# Design review: an antibody Fv against a Caldiarchaeum subterraneum protein

The target is the polymerase nucleotidyl transferase domain-containing protein of Caldiarchaeum subterraneum.

Target sequence (residues cited without a prefix): MREARRRREIFQNLQHYLQKIKEAVKQLDNEARLYLFGSAARGDHIYASDVDILIVTKLHPAHVIAYLRELGFDEPFEFHVAWGERAEMYLKSADKIVEL

Starting Fv (heavy chain H: and light chain L:, each numbered sequentially): VH: EVQLVESGAEVKKPGASVKVSCKASGYNFSVHHIHWVRQAPGQRLEWMGWIYPLAGITKYSQKFQDRVTITRDTSASTAYMELSSLRSEDTAIYYCARAGTYKFGPDTSPLGGYFEYWGQGTLVTVSS VL: QSALTQPASVSGSPGQSITISCTGTSSDIGSNGYVSWFQQHPGKAPKLMLYDVSKRPSGVSSRFSGSKSGNTASLTISGLQAEDEADYYCSSKASNNLYVFGGGTKLTVL

Folding the sequences together gives this model.
């Protein structure tokens, strides 16, 4: 019950939480770029969906993800941290991507 | 409970360096920024910089960036601030501080609570 | 980097309300809601009274409230008590993840 209510609240206020995630990542790396992709970027997500976020930064993925998890950004958020060619692969393979 | 305990008072001569420690307890040291803030006698608080201990990433105030180095030892849950080329105007109390514990929700801010937890302060006196 | 501007002193009588202002620029106070207020008694470390403009940490009295309009943040203390006599500092998380403090305001309770 509480998990379903948390997911509903997150999806109903998604732009608010996306902005807070952006602010948190920029605290670690002010030059980082963030992108929403997957079903949430297309606008066809459901409450069981993941919210896929690409974080483009030279920082180590585990360090960024640990920071975000400590701030409470766990399910439904799925973080993909990349740089260089790996980041380009995400950007080229997504059918819809929205910079945050 | 979150606690920050700083090293003892220091007396230094101009031109020397000082390194103040801040030992943290009661939380996961690695994933919370530690800030350094100083206060000269009768003066305002001045932010010096922060460190994110897990990655060792730092950000410094422009005023101090040429003379301050913030480091950490994660195995000791301790942050350090070193200020070099000391002058008499560097006489101050040096505090370490941490943001408050974030609670996830629509009304809470993940970047709020600056600065809820403070060390007791370390007096550094610079005199010839 | 300019400090935030606060009045040097304010005073009030027990039971009254007082307000302390904190003025900055669009890039520090005006752009974000990350304004904090600190109380500092002599010889003590600062104590966080308000963060994110108006939010109170656990254990801080509801007599302390905050607001922001344009580039000015305000701390209001209602029902003034003798123990409220202290120095008060505002701070803001400015752009570029820099932090700035106001010059401080001495509150005297008459």
């Amino acid at each position: 019950m509480r998990e379903a209510r948390r997911r509903r609240e997150i999806f109903q206020n998604l732009q608010h939480y996306l902005q807070k995630i952006k602010e948190a990542v920029k605290q670690l790396d002010n030059e980082a770029r963030l992108y929403l992709f997957g079903s949430a970027a297309r606008g066809d997500h459901i409450y069981a969906s993941d919210v896929d976020i690409l974080i483009v930064t030279k920082l180590h993925p585990a360090h960024v993800i640990a920071y975000l998890r400590e701030l409470g950004f766990d399910e439904p958020f799925e973080f993909h941290v990349a740089w260089g060619e790996r980041a380009e692969m995400y950007l080229k393979s997504a059918d819809k991507i929205v910079e945050l | 409970e979150v606690q920050l305990v700083e090293s003892g008072a220091e007396v230094k001569k101009p031109g020397a360096s000082v390194k103040v420690s801040c030992k943290a307890s009661g939380y996961n040291f690695s994933v919370h920024h530690i800030h350094w803030v100083r206060q000269a006698p009768g003066q305002r608080l001045e932010w010096m910089g922060w460190i994110y201990p897990l990655a060792g990433i730092t950000k410094y105030s422009q005023k101090f960036q040429d003379r301050v180095t913030i480091t950490r030892d994660t195995s000791a849950s301790t942050a350090y601030m070193e200020l070099s080329s000391l002058r008499s105007e560097d006489t101050a109390i040096y505090y370490c501080a941490r943001a408050g514990t974030y609670k996830f929700g629509p009304d809470t801010s993940p970047l709020g609570g600056y600065f809820e937890y403070w060390g007791q302060g370390t007096l550094v006196t610079v005199s010839s | 980097q300019s400090a935030l501007t606060q009045p040097a002193s304010v005073s009030g009588s027990p039971g009254q309300s007082i307000t302390i202002s904190c003025t900055g620029t669009s890039s520090d106070i005006g752009s974000n809601g990350y304004v904090s207020w600190f109380q500092q008694h002599p010889g003590k470390a600062p104590k966080l009274m308000l963060y994110d403009v108006s939010k109170r940490p656990s254990g801080v009295s509801s007599r302390f409230s905050g607001s922001k309009s344009g580039n000015t943040a305000s701390l209001t203390i209602s029902g003034l008590q003798a123990e409220d006599e202290a120095d008060y500092y505002c701070s803001s998380k400015a752009s570029n993840n820099l932090y700035v403090f106001g010059g401080g305001t001495k509150l005297t309770v008459l």

All structures and outcomes here are computed predictions, untested by experiment.

## H:A55S + H:G105S

With H:A55S + H:G105S, predicted binding moves sharply downward. In the starting design, H:A55 in CDR-H2 rests against target H63, and H:G105 in CDR-H3 grazes Y17. The variant has no reliable pose, so its contacts are unknown. Both swaps add bulk and a hydroxyl where room may be scarce.

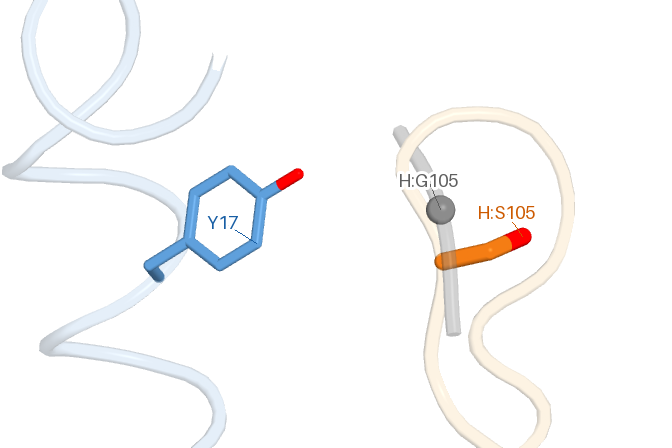
H:G105S beside target Y17, with the old side chain gray, the new one orange and the target blue. Each close-up shows one of several predicted models, with close polar atoms joined by dashes; some don't hold up in repeat predictions, and the text doesn't count them.

## H:G105F + H:P106H + L:K93E

H:G105F + H:P106H + L:K93E is predicted to be strongly unfavorable. Beforehand, H:P106 lies against target E9 and L:K93 in CDR-L3 hydrogen-bonds to Q27; afterward, the binder cannot be placed with confidence. Replacing a glycine-proline pair could reshape CDR-H3, but the charge reversal is also suspect.

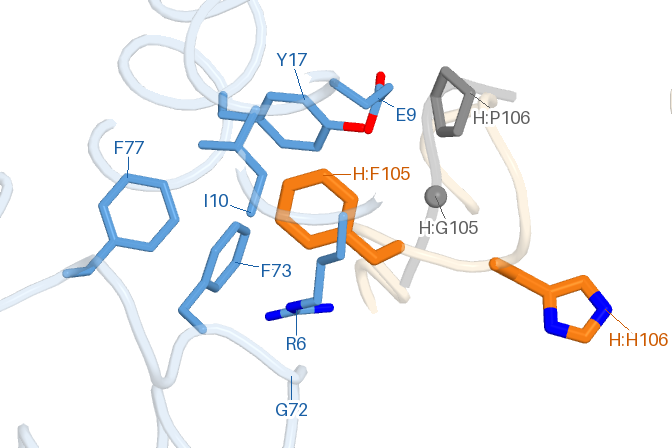
H:G105F and H:P106H, laid onto the earlier pose, near target E9, I10 and Y17.

## H:H32R + H:Y52L + H:P110S

Per the model, H:H32R + H:Y52L + H:P110S probably lowers affinity greatly. Originally, H:H32 hydrogen-bonds to target E70, H:P110 covers L71 and F73, and H:Y52 meets L28 and Y67 while bonding to the H63 backbone. No dependable pose emerges, though losing the tyrosine's broad ring is a plausible cost.

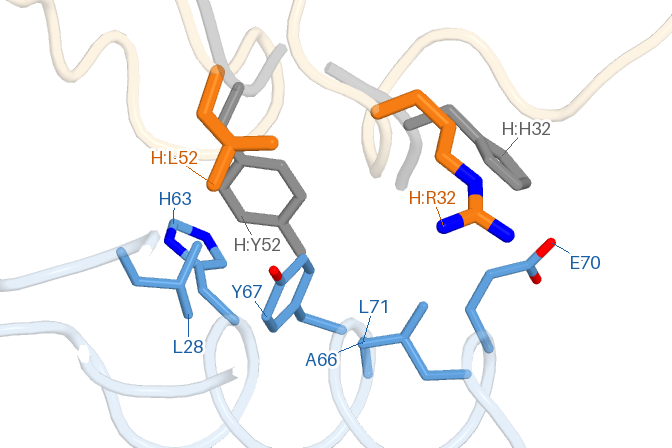
H:Y52L and H:H32R with target L28, H63, Y67 and E70.

## H:A55N

Variant H:A55N is modelled as a severely compromised binder. The alanine touches target H63, while the asparagine variant yields no trustworthy pose. Together with the earlier serine, this suggests that the position tolerates larger, polar side chains poorly. The starting Fv remains the best design so far.

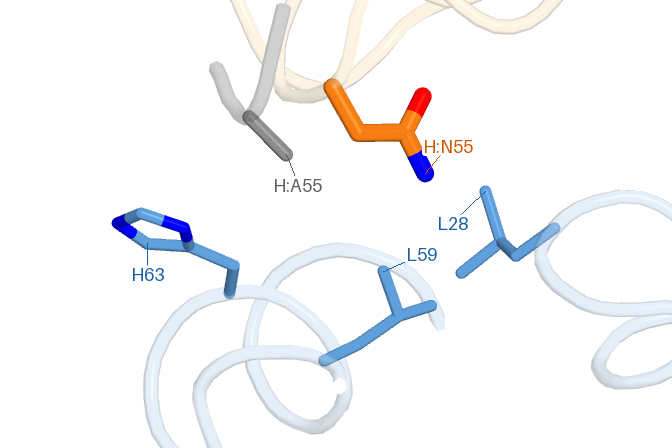
H:A55N near target L28, L59 and H63.

## H:H32R

The short version for H:H32R: better predicted binding. This CDR-H1 position keeps its packing against target E70 and trades a hydrogen bond for a salt bridge. Arginine is longer than histidine and reliably positive, which plausibly suits the carboxylate. The swap is carried forward, and suspicion for its earlier failure shifts to H:Y52L or H:P110S.

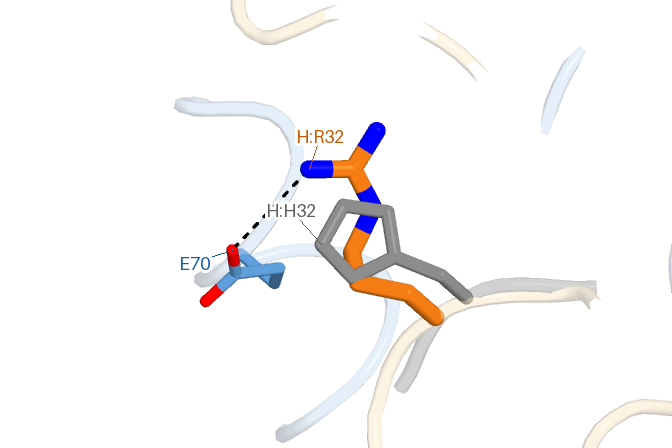
H:H32R beside target E70.

## H:F104I + H:P110F

For H:F104I + H:P110F, the direction of predicted binding is steeply downward. H:I104 adds target I10 and G72 to the phenylalanine's Y17 and F73 contacts, and H:F110 adds K20 to the proline's L71 and F73. Meanwhile, H:L111 loses A24. These contacts hardly explain so large a drop; the proline may help shape CDR-H3.

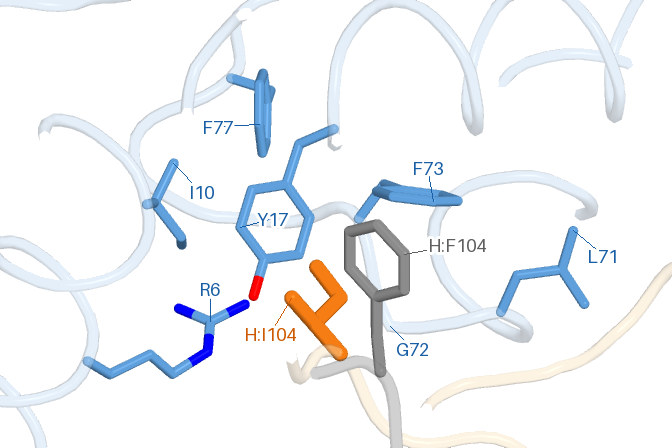
H:F104I among target I10, Y17, G72 and F73.

## H:R32L + H:Y52F

H:R32L + H:Y52F is computed to be unfavorable. Leucine still touches target E70 but cannot form the salt bridge. Phenylalanine keeps L28 and Y67, while losing H63 packing and the hydrogen bonds to the H63 and Y67 backbones. Either swap could be responsible, and new contacts from H:H33 to Q27 and H:P110 to K20 do not compensate.

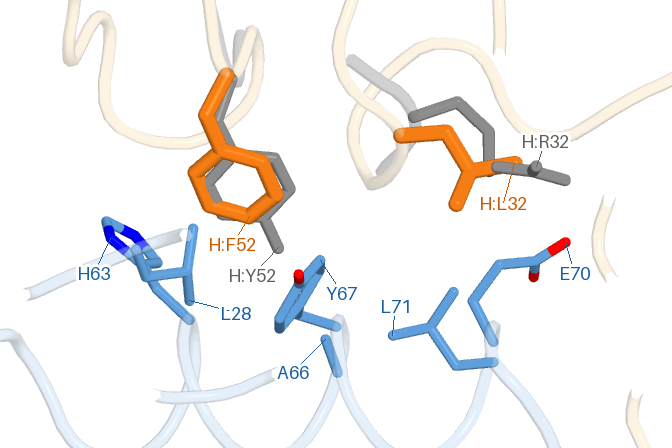
H:Y52F and H:R32L with target L28, H63, Y67 and E70.

## H:I57V + H:F104Q

The model indicates that H:I57V + H:F104Q probably cuts affinity sharply. In the best design so far, H:I57 in CDR-H2 sits against target L28 and L59, and H:F104 against Y17 and F73. The variant's placement is uncertain. Shortening one side chain and making the other polar could weaken both hydrophobic contacts.

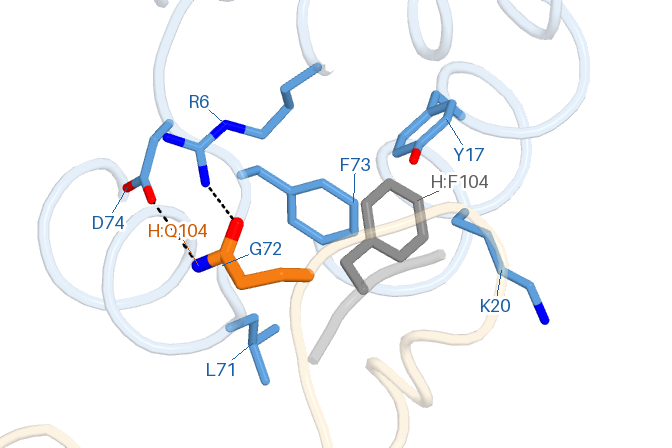
H:F104Q near target Y17, G72 and F73.

## H:F104M + H:G112E

Variant H:F104M + H:G112E behaves in the prediction as an improved binder, and both swaps are kept. Flexible, nonpolar methionine retains target Y17 and F73 and also reaches I10 and G72. Where glycine makes no lasting contact, H:E112 lies against Q27 and hydrogen-bonds to Y67.

Elsewhere in CDR-H3, H:Y102 gains F73, and the backbones of H:G105 and H:S109 bond to target H16 and K20, respectively. The H:R32 salt bridge and the H:P110 contact with L71 disappear. A better-seated loop may outweigh those losses, but neither swap can take sole credit.

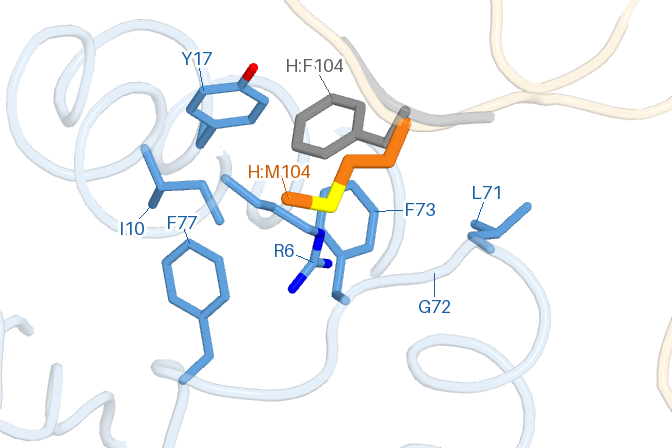
H:F104M among target I10, Y17, G72 and F73.

## H:R32I + H:L54T + L:N97I

In short, H:R32I + H:L54T + L:N97I is expected to bind much worse. H:I32 lets go of target E70, while H:T54 keeps the leucine's H63 contact. L:I97 exchanges a hydrogen bond to the K26 backbone for packing against Q27 and N30. H:Y52 also loses part of its hold and H:Y102 leaves L71, so the damage may extend beyond the swapped sites.

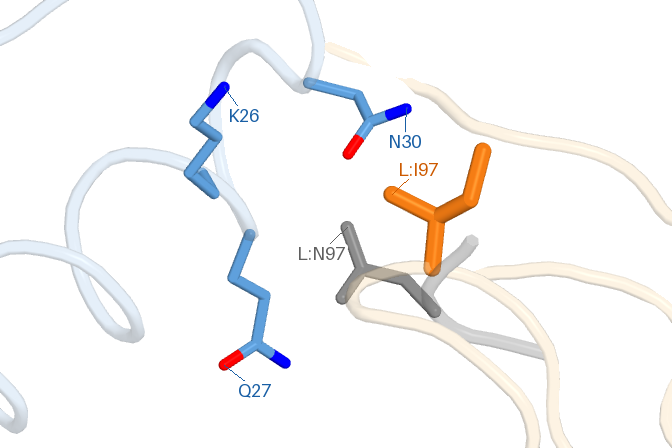
L:N97I with target K26, Q27 and N30.

## H:H33D + H:Y52V + H:S109N

H:H33D + H:Y52V + H:S109N sends predicted binding far downward. Before the swaps, H:H33 touches target Q27 and Y67, H:Y52 also meets Y67, and the H:S109 backbone bonds to K20. No credible pose follows. Removing both rings around Y67 and putting a charge there is a possible cause.

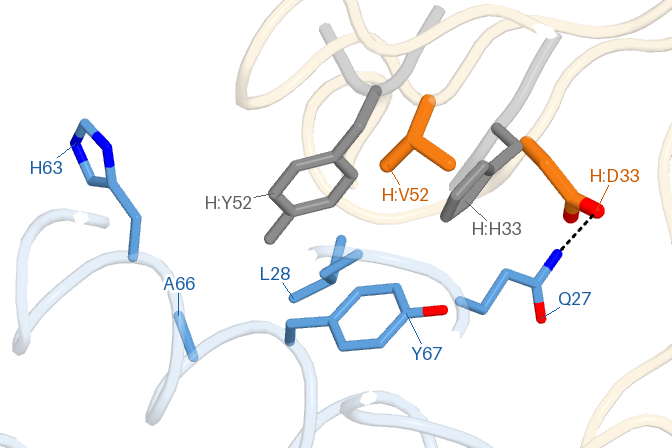
H:Y52V and H:H33D near target Q27, L28, H63 and Y67.

## H:Y52F + H:M104F

H:Y52F + H:M104F has essentially no predicted effect and is not kept. H:F52 again holds target L28 and Y67 without the backbone hydrogen bonds. H:F104 covers the methionine's patch plus R6, and H:R32 slips off E70. Unless the swaps offset each other, the tyrosine hydroxyl is dispensable and either hydrophobe serves at H:104. That hints, without proof, that H:G112E drives the earlier gain.

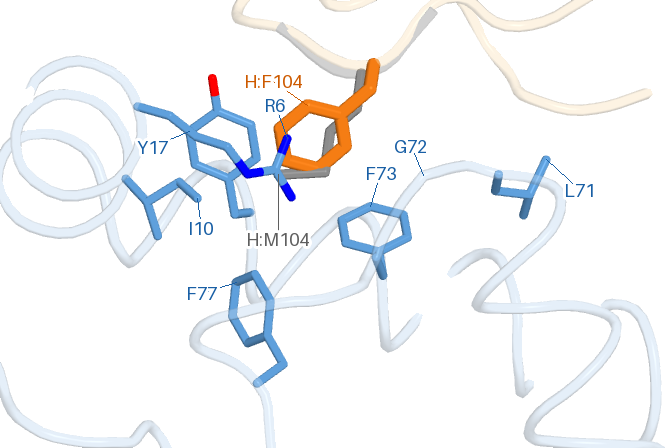
H:M104F among target R6, I10, Y17 and F73.

## H:I57V + H:G105S + H:E112N

Per the model, H:I57V + H:G105S + H:E112N probably costs a great deal of affinity. Valine only brushes target L28 and L59, serine loses the glycine's backbone bond to H16, and asparagine holds neither Q27 nor Y67. The shorter side chains at H:57 and H:112 seem to lack reach. The H:R32 salt bridge returns but does not rescue the variant.

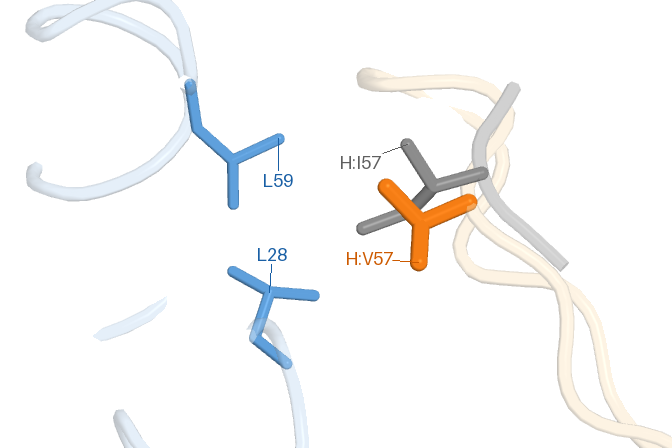
H:I57V beside target L28 and L59.

## H:H33L + H:T108V + L:K93R

Variant H:H33L + H:T108V + L:K93R is modelled as a stronger binder and becomes the best design so far. H:L33 preserves the packing against target Q27 and Y67, and L:R93 the hydrogen bond to Q27. Where threonine only skims target H16 and K20, H:V108 settles against H16, Y17 and K20, with a backbone hydrogen bond to H16.

H:W50 gains L28, while the H:G105 bond to H16 and the H:S109 bond to K20 are lost. A methyl in place of threonine's hydroxyl plausibly suits the rings and lysine stem nearby, although the swaps are not tested separately.

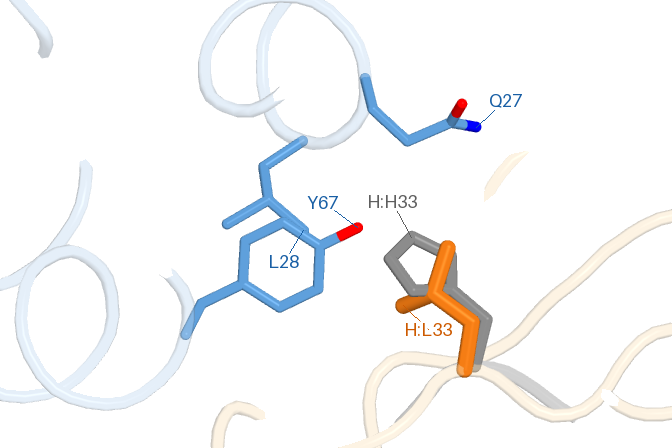
H:H33L with target Q27, L28 and Y67.

## L:N96Y

The short version for L:N96Y: likely no change in predicted binding. The asparagine has no stable target contact, whereas tyrosine lies along E23, K26 and Q27 and bonds to Q27 through its backbone. However, L:N97 and L:Y99 lose their hydrogen bonds to K26 and Q27. CDR-L3 appears to make an even trade, and the swap is dropped.

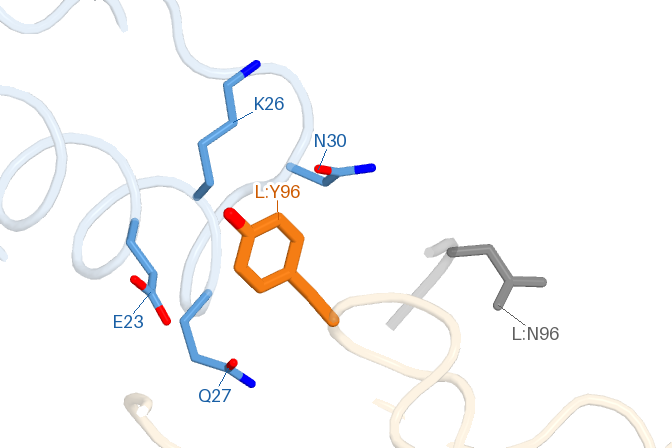
L:N96Y near target E23, K26 and Q27, with the old binder laid onto the new pose.

## H:T101Q + H:L111P

With H:T101Q + H:L111P, predicted binding stays about level, and neither swap is adopted. H:101 has no persistent contact as either residue. Proline keeps the leucine's contact with target A24 and adds L71, suggesting that a compact nonpolar residue is enough here.

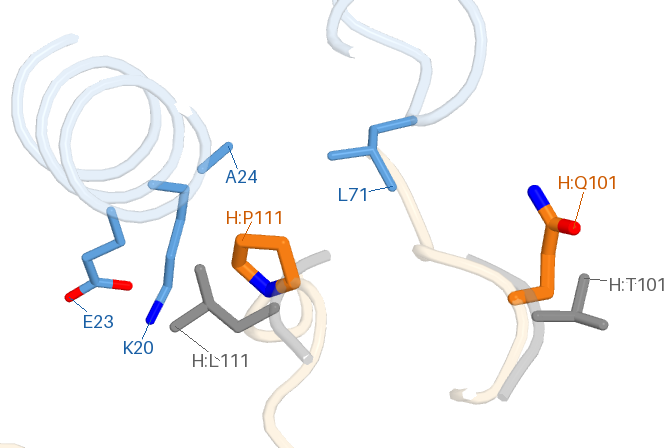
H:L111P and H:T101Q with target K20, E23, A24 and L71.

## H:V31R + H:V108Q + H:L111Y

H:V31R + H:V108Q + H:L111Y is predicted to be highly unfavorable. The replaced residues are all aliphatic: H:V31 against target E70, H:V108 against H16, Y17 and K20, and H:L111 against A24. Larger, more polar replacements may crowd these sites, but without a reliable pose the cause stays open.

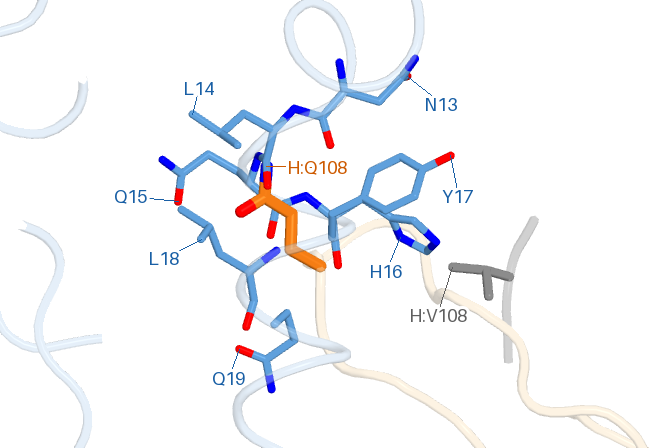
H:V108Q, laid onto the earlier pose, near target N13, H16 and Y17.

## H:Y102F + H:L111P + L:N96Y

According to the model, H:Y102F + H:L111P + L:N96Y probably leaves affinity about the same. H:F102 extends from target L71 to K20 and F73, H:P111 again adds L71, and L:Y96 meets E23 and K26. L:N97 shifts its hydrogen bonding from K26 to Q27, and H:I57 loses L28. The wider packing brings no apparent benefit, so the swaps are not kept.

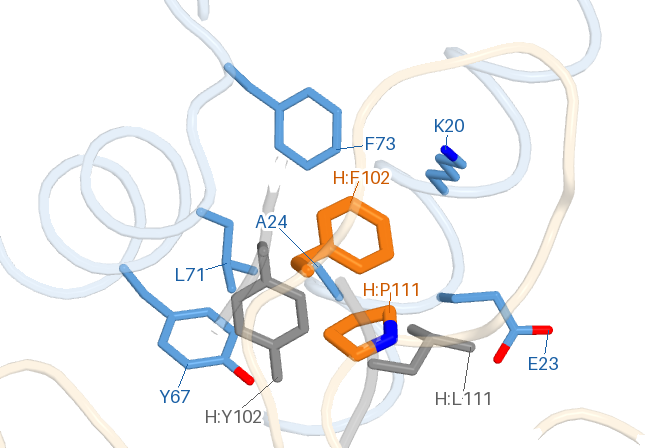
H:L111P and H:Y102F with target K20, A24, L71 and F73.

## Final design: H:H32R + H:H33L + H:F104M + H:T108V + H:G112E + L:K93R

The best design overall: VH: EVQLVESGAEVKKPGASVKVSCKASGYNFSVRLIHWVRQAPGQRLEWMGWIYPLAGITKYSQKFQDRVTITRDTSASTAYMELSSLRSEDTAIYYCARAGTYKMGPDVSPLEGYFEYWGQGTLVTVSS VL: QSALTQPASVSGSPGQSITISCTGTSSDIGSNGYVSWFQQHPGKAPKLMLYDVSKRPSGVSSRFSGSKSGNTASLTISGLQAEDEADYYCSSRASNNLYVFGGGTKLTVL

It is predicted to bind far better than the starting Fv, and its interface is modelled with confidence.

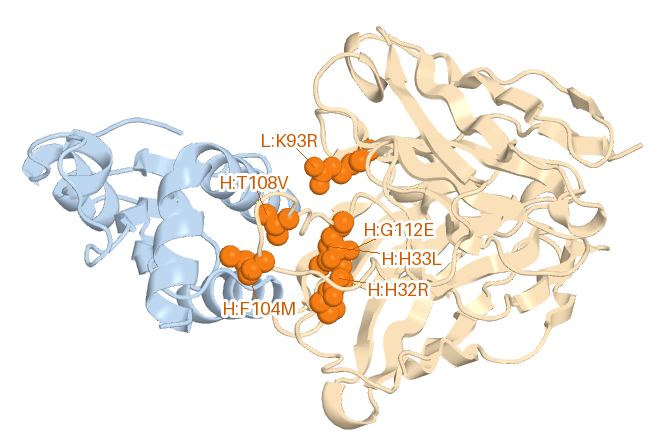
The final complex, with the target pale blue, the binder pale orange and side chains changed from the start as orange spheres.

## What this target wants from a binder

The predictions favor nonpolar packing from CDR-H3: methionine or phenylalanine at H:104 against target Y17, G72 and F73, valine at H:108 against H16, Y17 and K20, and leucine or proline at H:111 against A24. Either tyrosine or phenylalanine at H:102 covers L71. Around target L28, L59 and Y67, they favor an aromatic ring at H:52, isoleucine at H:57 and leucine at H:33.

The favored polar contacts center on target Q27, which is touched by H:E112 and hydrogen-bonded by L:R93 and L:Y99. Arginine at H:32, beside E70, is the only gain shown by a single swap, although its salt bridge is absent from the final model.

The clearest swap to avoid is H:A55N. Replacing H:G105 or H:P110, removing the H:52 ring, shortening H:I57, and putting isoleucine or glutamine at H:104 all accompany large predicted losses, though only in combination with other swaps. Added contacts alone, as with L:N96Y, need not improve predicted binding.